# Minibinder substitutions against a DUF5318 domain-containing protein

The target is a DUF5318 domain-containing protein from Streptosporangiaceae.

Target sequence: MWSQRRVVDYGLAKRAAVRSLHSGRASRGDVCDAQPYLLRAARHFGEPTERLCPVCERENVTNVTYVYGECLGRHAGQAKVTSELITMAHDYDEFRVYVVEVCQGCSWNHLTVSYVLGNGPPDLVGQA

Starting binder: QKEVEKEISVTIKKKNGYFFIDIELKEKDASKYWHVYLSKIEKVVKEADLSADSKLELEARAVKKLMFN

The two are predicted to dock like this:
Amino acid sequence: MWSQRRVVDYGLAKRAAVRSLHSGRASRGDVCDAQPYLLRAARHFGEPTERLCPVCERENVTNVTYVYGECLGRHAGQAKVTSELITMAHDYDEFRVYVVEVCQGCSWNHLTVSYVLGNGPPDLVGQA
Amino acid sequence: QKEVEKEISVTIKKKNGYFFIDIELKEKDASKYWHVYLSKIEKVVKEADLSADSKLELEARAVKKLMFN
């Protein structure tokens, strides 16, 4: 029930995005494109980290956590804090969690990890 | 729901050697049919002629774009 399932680690993807910026294949505008809604979510629901922004190198990134799932009703697509995630894992059978890191100074943003939570039975051979 | 699946378009674009995903959303509530959108993204990325690392990066950016657009 508390266990994270189907964990995806976006670390290599993040490194590739930064390499694309440094090689000139991507511009600052391609990777520092956090929308105003995401920046506001970082201020209100974000969890600070001790990891320096890989682009501007001037301040630490903030993690913002979003939830999605067909059973979530109005919660779907909303930013949630950790205590809410724990409560939701008890209340809902299955939903996906996406953690986004955000630099509030330069608008860098990237997925860090995603996983599944919920109190339903384990995923059964891909039968939905 | 099956009609929503037909109205979703996911394509890969390239600019200066950098790959982008363009998602055309016909239904404004992407969060309601999240699994459908994810399945379409995964299929397009899997079929792309890209390295494994590039596919993961492209998928991550597509999911992020779906989350915030």

All structures here, and all verdicts on whether binding rises, falls or holds, are computed rather than measured.

## Round 1: K64→L

With K64→L, interaction with the target is predicted to be strongly disfavoured. In the starting design, K64 on helix 3 forms a salt bridge with target D33 and hydrogen bonds to target N109, including its backbone. Leucine can do neither, which may be why the variant has no reliable docked position. The starting design remains the reference.

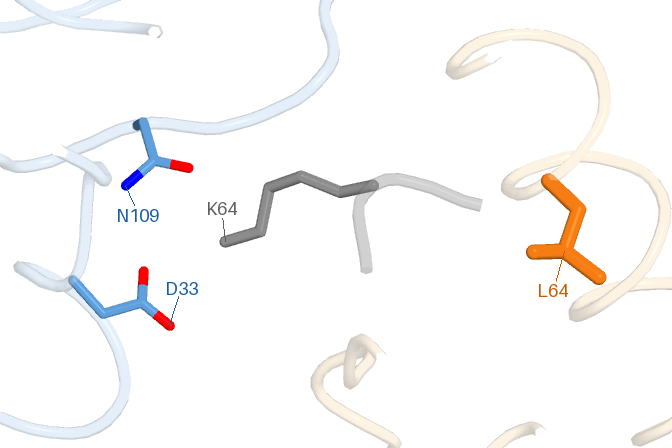
K64→L laid onto the earlier design's pose, with the old side chain gray, the new one orange, and target D33 and N109 blue. In every panel, a dashed line is a polar contact in that particular model; the text follows the consensus of the predictions, so the two can differ.

## Round 2: F68→I

Predicted affinity with F68→I is severely compromised. Binder F68, on helix 3, rests against target L38, Y66 and V100. The variant cannot be placed with confidence, but a shorter, branched side chain plausibly covers this hydrophobic patch less well than a ring. F68 stays.

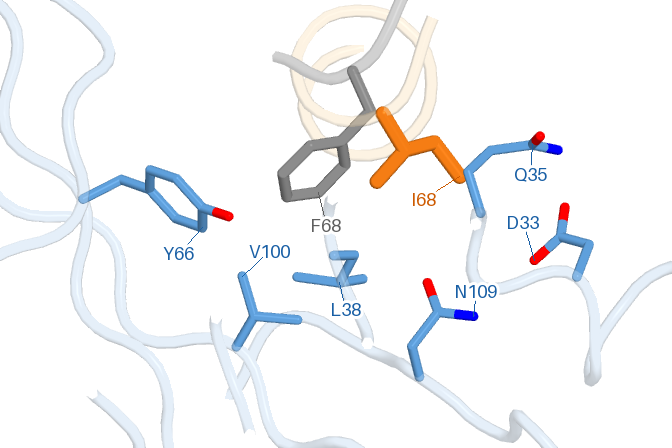
F68→I among target residues including L38, Y66 and V100.

## Round 3: A60→L

Modelled binding goes down sharply with A60→L. The binder's alanine, on helix 3, lies against target Y10. Leucine probably needs more room than that contact allows, though there is no dependable pose to confirm a clash. Alanine is kept.

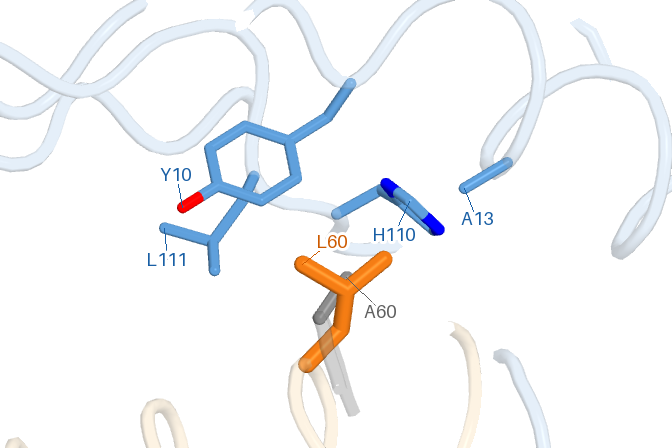
A60→L beside target Y10, A13, H110 and L111.

## Round 4: L56→S

Relative to the reference, L56→S makes a better predicted binder. On helix 3, leucine touches target Y10 and A13, while serine touches only A13. Elsewhere, binder D53 gains a salt bridge with target R19, binder L38 meets target R96, and binder E57 loses target A13. The smaller residue may let the helix settle differently. This variant becomes the reference.

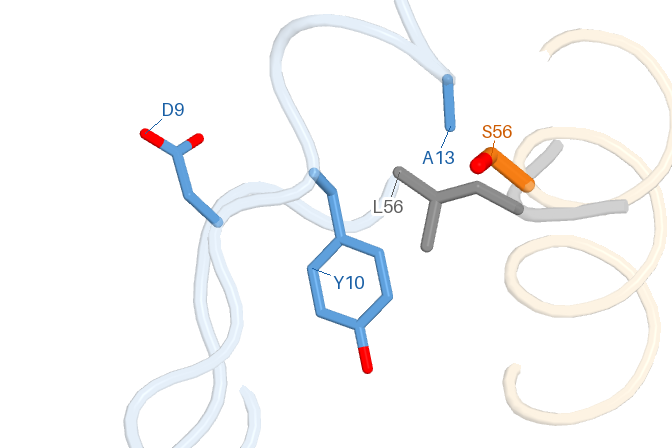
L56→S beside target D9, Y10 and A13.

## Round 5: W34→H, L38→W and K64→S

Per the model, combining W34→H, L38→W and K64→S probably lowers affinity a great deal. On the reference's helix 2, W34 lies against target Y68 and Y98 and hydrogen bonds with Y98 and E70, while binder L38 touches target R96. Histidine offers less ring surface, tryptophan at 38 adds bulk, and serine cannot replace the K64 salt bridge. No convincing complex emerges, and the three effects cannot be separated. None is carried forward.

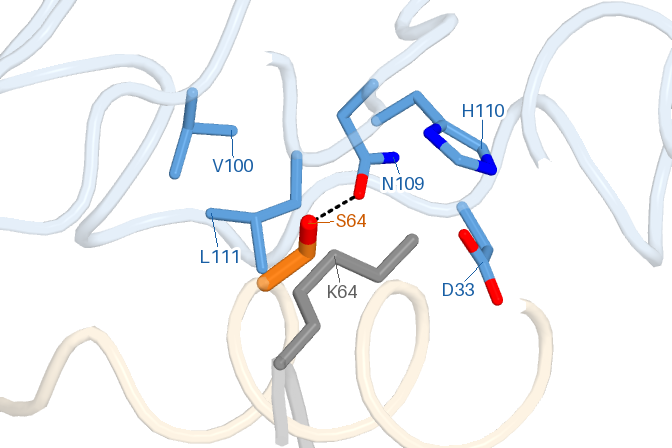
K64→S with target D33, V100, N109, H110 and L111.

## Round 6: S56→I

S56→I yields a binder expected to grip about as firmly as the reference. Where serine touches target A13, isoleucine only grazes Y10 and A13. The binder's D53 salt bridge disappears and its E57 shifts from target A16 and A17 to A13, while binder N16 and S31 gain contacts with target R25 and A76, respectively. These changes may roughly cancel, and S56 stays.

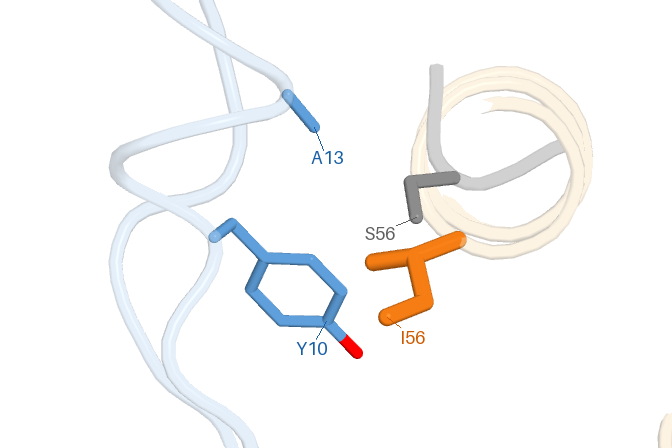
S56→I beside target Y10 and A13.

## Round 7: A60→S

Under A60→S, the computed interaction is heavily disfavoured. Serine still sits against target Y10. The binder loses its contacts from L38 to target R96 and from S56 to target A13, and gains one from S31 to target A76, which hardly explains so large a drop. Burying a hydroxyl may be costly here, suggesting that the position needs to be nonpolar as well as small. A60 is retained.

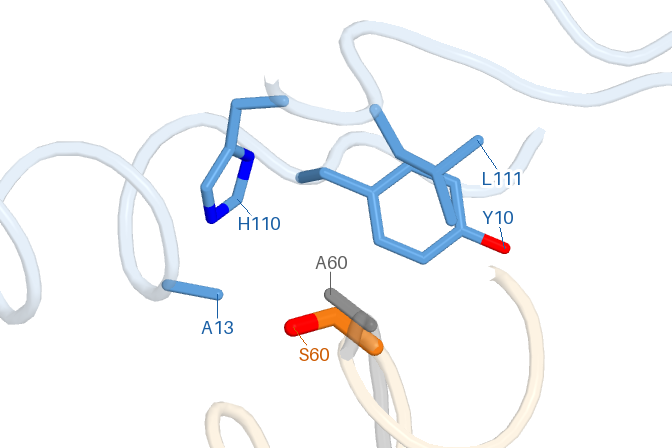
A60→S beside target Y10, A13, H110 and L111.

## Round 8: K32→R, E57→S and V63→I

For K32→R, E57→S and V63→I together, predicted affinity is badly compromised. In the reference, loop residue K32 just brushes target E70. On helix 3, E57 meets target A16 and A17, and V63 meets target Y98 and L111. The substitutions enlarge one charged group, remove another and add hydrophobic bulk, but without a trustworthy pose the cause is unclear. The set is dropped.

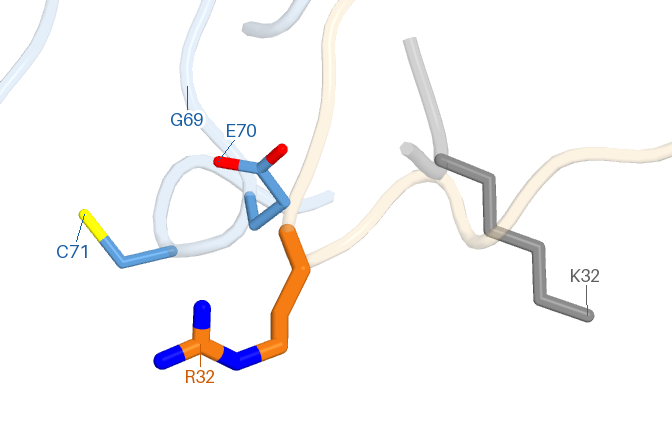
K32→R laid onto the earlier design's pose, near target G69, E70 and C71.

## Round 9: N16→M

With N16→M, predicted binding goes down. This binder loop asparagine only skims target R25, and methionine finds no lasting partner. Binder F20 loses target D30 and binder F68 loses target Y37, although binder S31 gains target A76. The effect may be indirect, perhaps through loop shape. N16 stays.

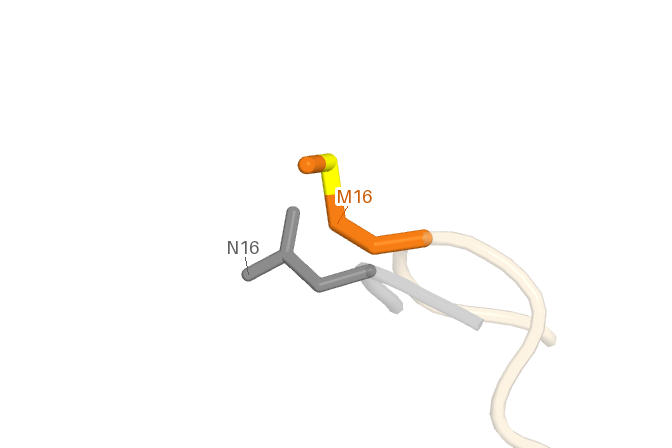
N16→M, with no target residue close enough to be drawn.

## Round 10: F68→M

Compared with the reference, F68→M makes a much poorer binder in the model. Methionine keeps the ring's contacts with target Y37, L38 and Y66, and adds a backbone hydrogen bond to Y37. However, the binder's D53 salt bridge is lost, as are contacts from its S56 and E57 to target A13 and A16. A flexible chain may seat helix 3 less well than a rigid ring. F68 is kept.

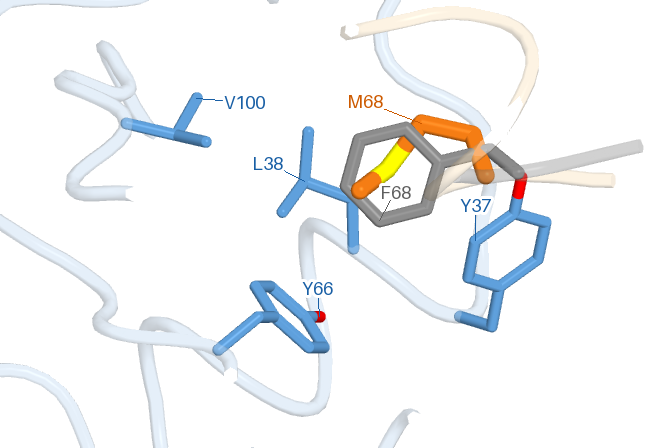
F68→M with target Y37, L38, Y66 and V100.

## Round 11: W34→Y, A60→V and F68→M

The model indicates that W34→Y, A60→V and F68→M together probably cut affinity steeply. They change the ring facing target Y68 and Y98, add bulk against target Y10, and repeat a substitution already unfavourable alone. No reliable complex is predicted, and the separate effects of tyrosine and valine remain unknown. The reference stands.

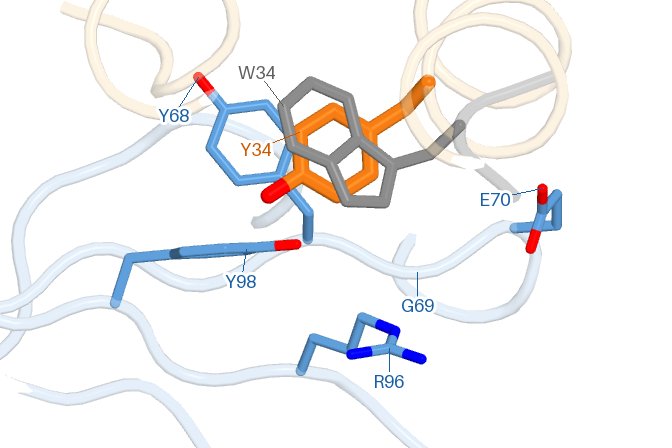
W34→Y laid onto the earlier design's pose, near target residues including Y68, E70 and Y98.

## Round 12: L38→A, R61→S and K64→S

L38→A, R61→S and K64→S yield a binder expected to grip far less firmly. All three shorten binder side chains: L38 touches target R96, R61 on helix 3 grazes target D30, and K64 bonds with target D33 and N109. The variant has no well-defined docked position. Losing lysine is a reasonable suspect given round 1, but it is not isolated here. All three are discarded.

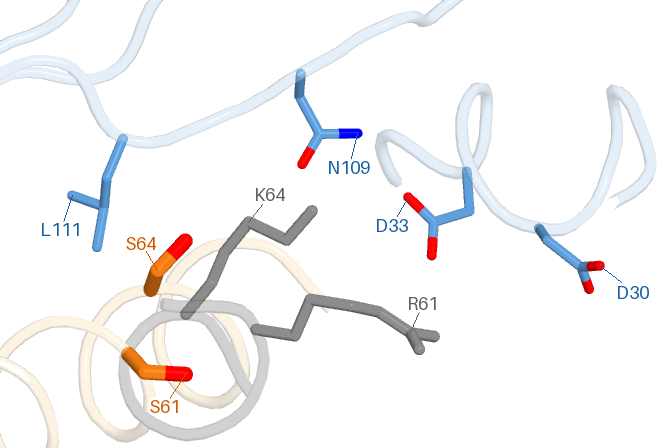
K64→S and R61→S with target D30, D33, N109 and L111.

## Round 13: Y18→F, E57→S and V63→I

With Y18→F, E57→S and V63→I, interaction is predicted to be favoured. On binder strand 2, phenylalanine keeps tyrosine's contacts with target S20, R25, A26 and D30, so the hydroxyl looks dispensable. Binder S57 only brushes the target alanines that glutamate rested on, and I63 brings an extra carbon to target Y98 and L111.

Binder S31 gains target A76, while binder F20 and S56 lose their contacts and M67 loses a backbone hydrogen bond to target Y68. No single substitution can take the credit, and two of them also appear in the unfavourable round 8, so their companions seem to matter. All three enter the reference.

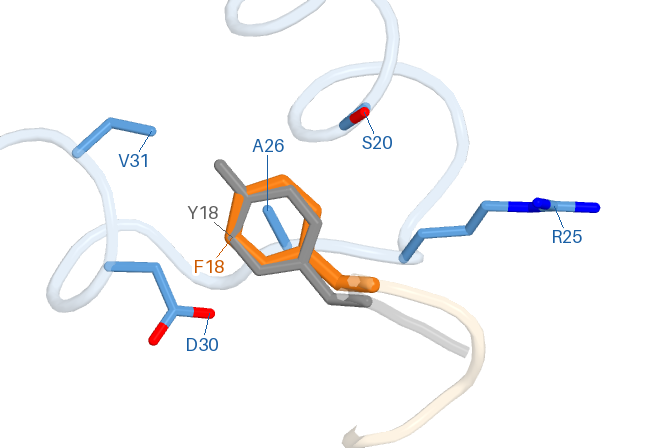
Y18→F with target S20, R25, A26, D30 and V31.

## Round 14: L38→V

Computed binding goes up with L38→V. In the current reference, this helix 2 leucine makes only glancing contact with target R96 and Y98, and the shorter valine merely grazes Y98. The contacts do not explain the gain. V38 is carried forward.

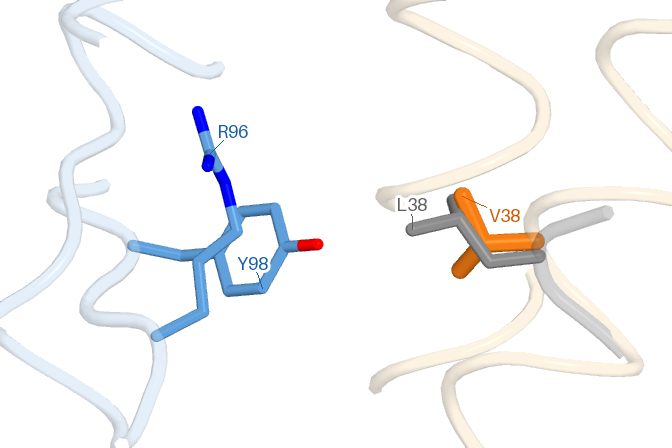
Binder L38→V near target R96 and Y98.

## Round 15: K64→Q

Against the reference, K64→Q makes a poorer predicted binder. Glutamine hydrogen bonds to target N109 and the backbone of L111, but the salt bridge to target D33 is gone. New contacts from binder H35 to target E70 and from binder S56 to target A13 do not make up the difference. Positive charge therefore seems to matter beyond hydrogen bonding, and K64 stays.

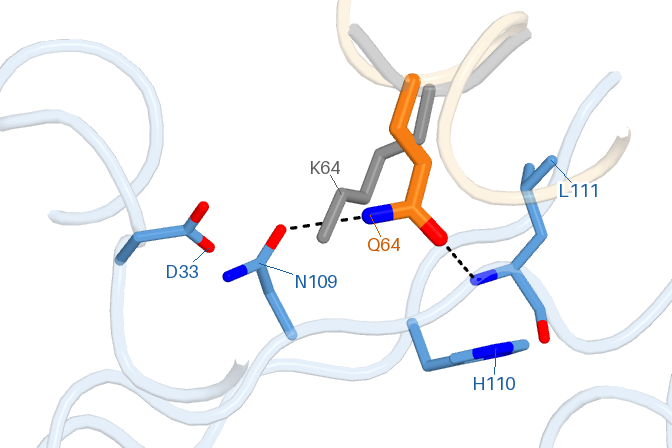
K64→Q with target D33, N109, H110 and L111.

## Round 16: F68→L

According to the model, F68→L probably lowers affinity. Leucine still touches target L38 and Y66 but misses V100, while binder M67 regains its backbone hydrogen bond to target Y68. As with isoleucine and methionine, hydrophobicity alone appears not to replace the ring's size and shape. F68 remains.

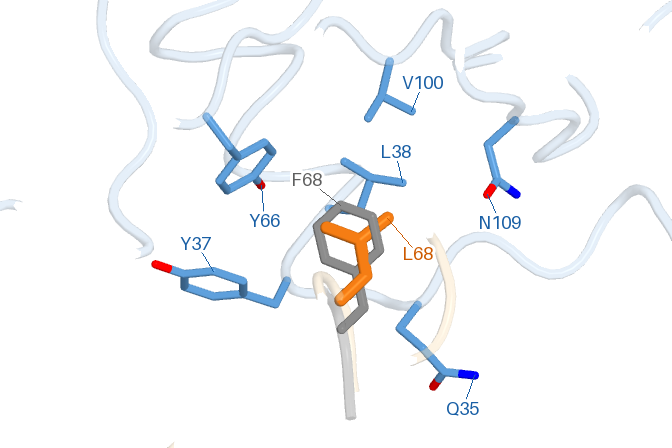
F68→L among target residues including L38, Y66 and V100.

## Round 17: F18→Q

F18→Q yields a binder predicted to hold on less firmly. The ring spans target S20, R25, A26 and D30, whereas glutamine scarcely reaches R25. Binder M67 also loses target V100, though binder H35 gains target E70. This patch seems to suit a broad aromatic face despite its polar residues. F18 is kept.

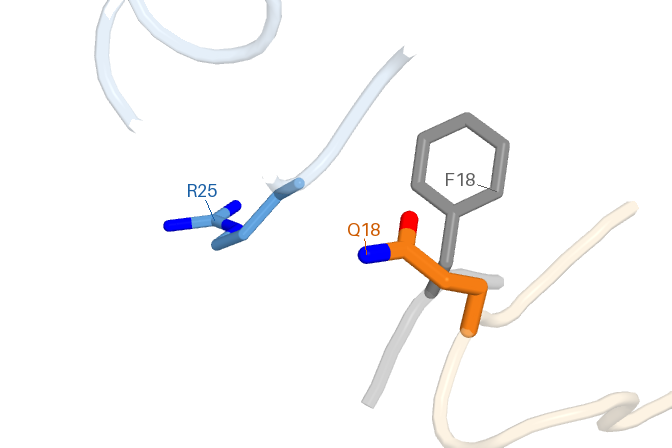
F18→Q near target R25, with the old binder laid onto the new pose.

## Round 18: F20→Y

Under F20→Y, the modelled interaction is essentially unaffected. Neither ring at this strand 2 position keeps a steady contact with the target, so the added hydroxyl presumably has little to gain or disturb. The reference keeps F20.

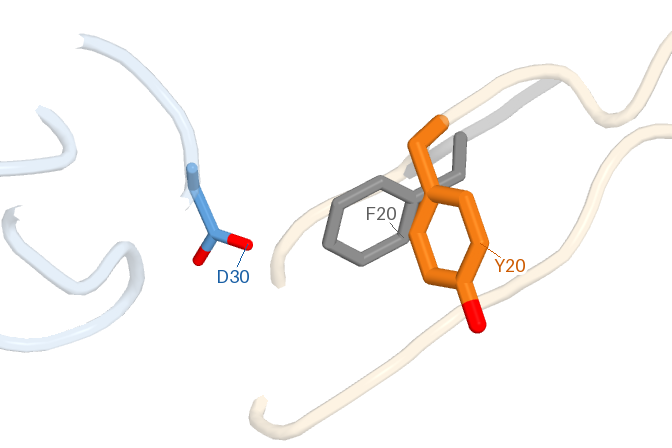
F20→Y near target D30.

## What this target wants from a binder

The best design overall is the round 14 variant, which carries Y18→F, L38→V, L56→S, E57→S and V63→I and ranks far above the start in predicted binding.

Final binder: QKEVEKEISVTIKKKNGFFFIDIELKEKDASKYWHVYVSKIEKVVKEADLSADSKSSLEARAIKKLMFN

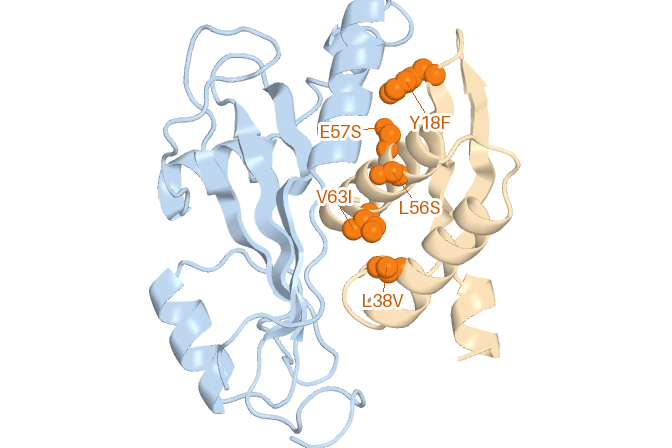
The final complex, with the target pale blue, the binder pale orange, and side chains that differ from the start as orange spheres.

The predictions favour an interface built mainly on binder helix 3. Position 60 suits a small, nonpolar alanine against target Y10, position 64 a lysine that reaches target D33 and N109, and position 68 a phenylalanine over target L38, Y66 and V100. Hydrophobic I63 and M67 fill in around target Y98, though neither is tested alone.

Outside that helix, the predictions favour an aromatic ring at binder position 18, across target S20, R25, A26 and D30. The best design also keeps S31 against target Y68 and A76, and W34 against target Y68 and Y98, although their individual contributions are untested. Serine at 56 and valine at 38 each outrank leucine despite little direct contact in the final complex.

The changes to avoid, on these predictions, are removing the charge at binder position 64, adding bulk or polarity at 60, replacing the ring at 68 with an aliphatic chain or the one at 18 with glutamine, and putting methionine at 16.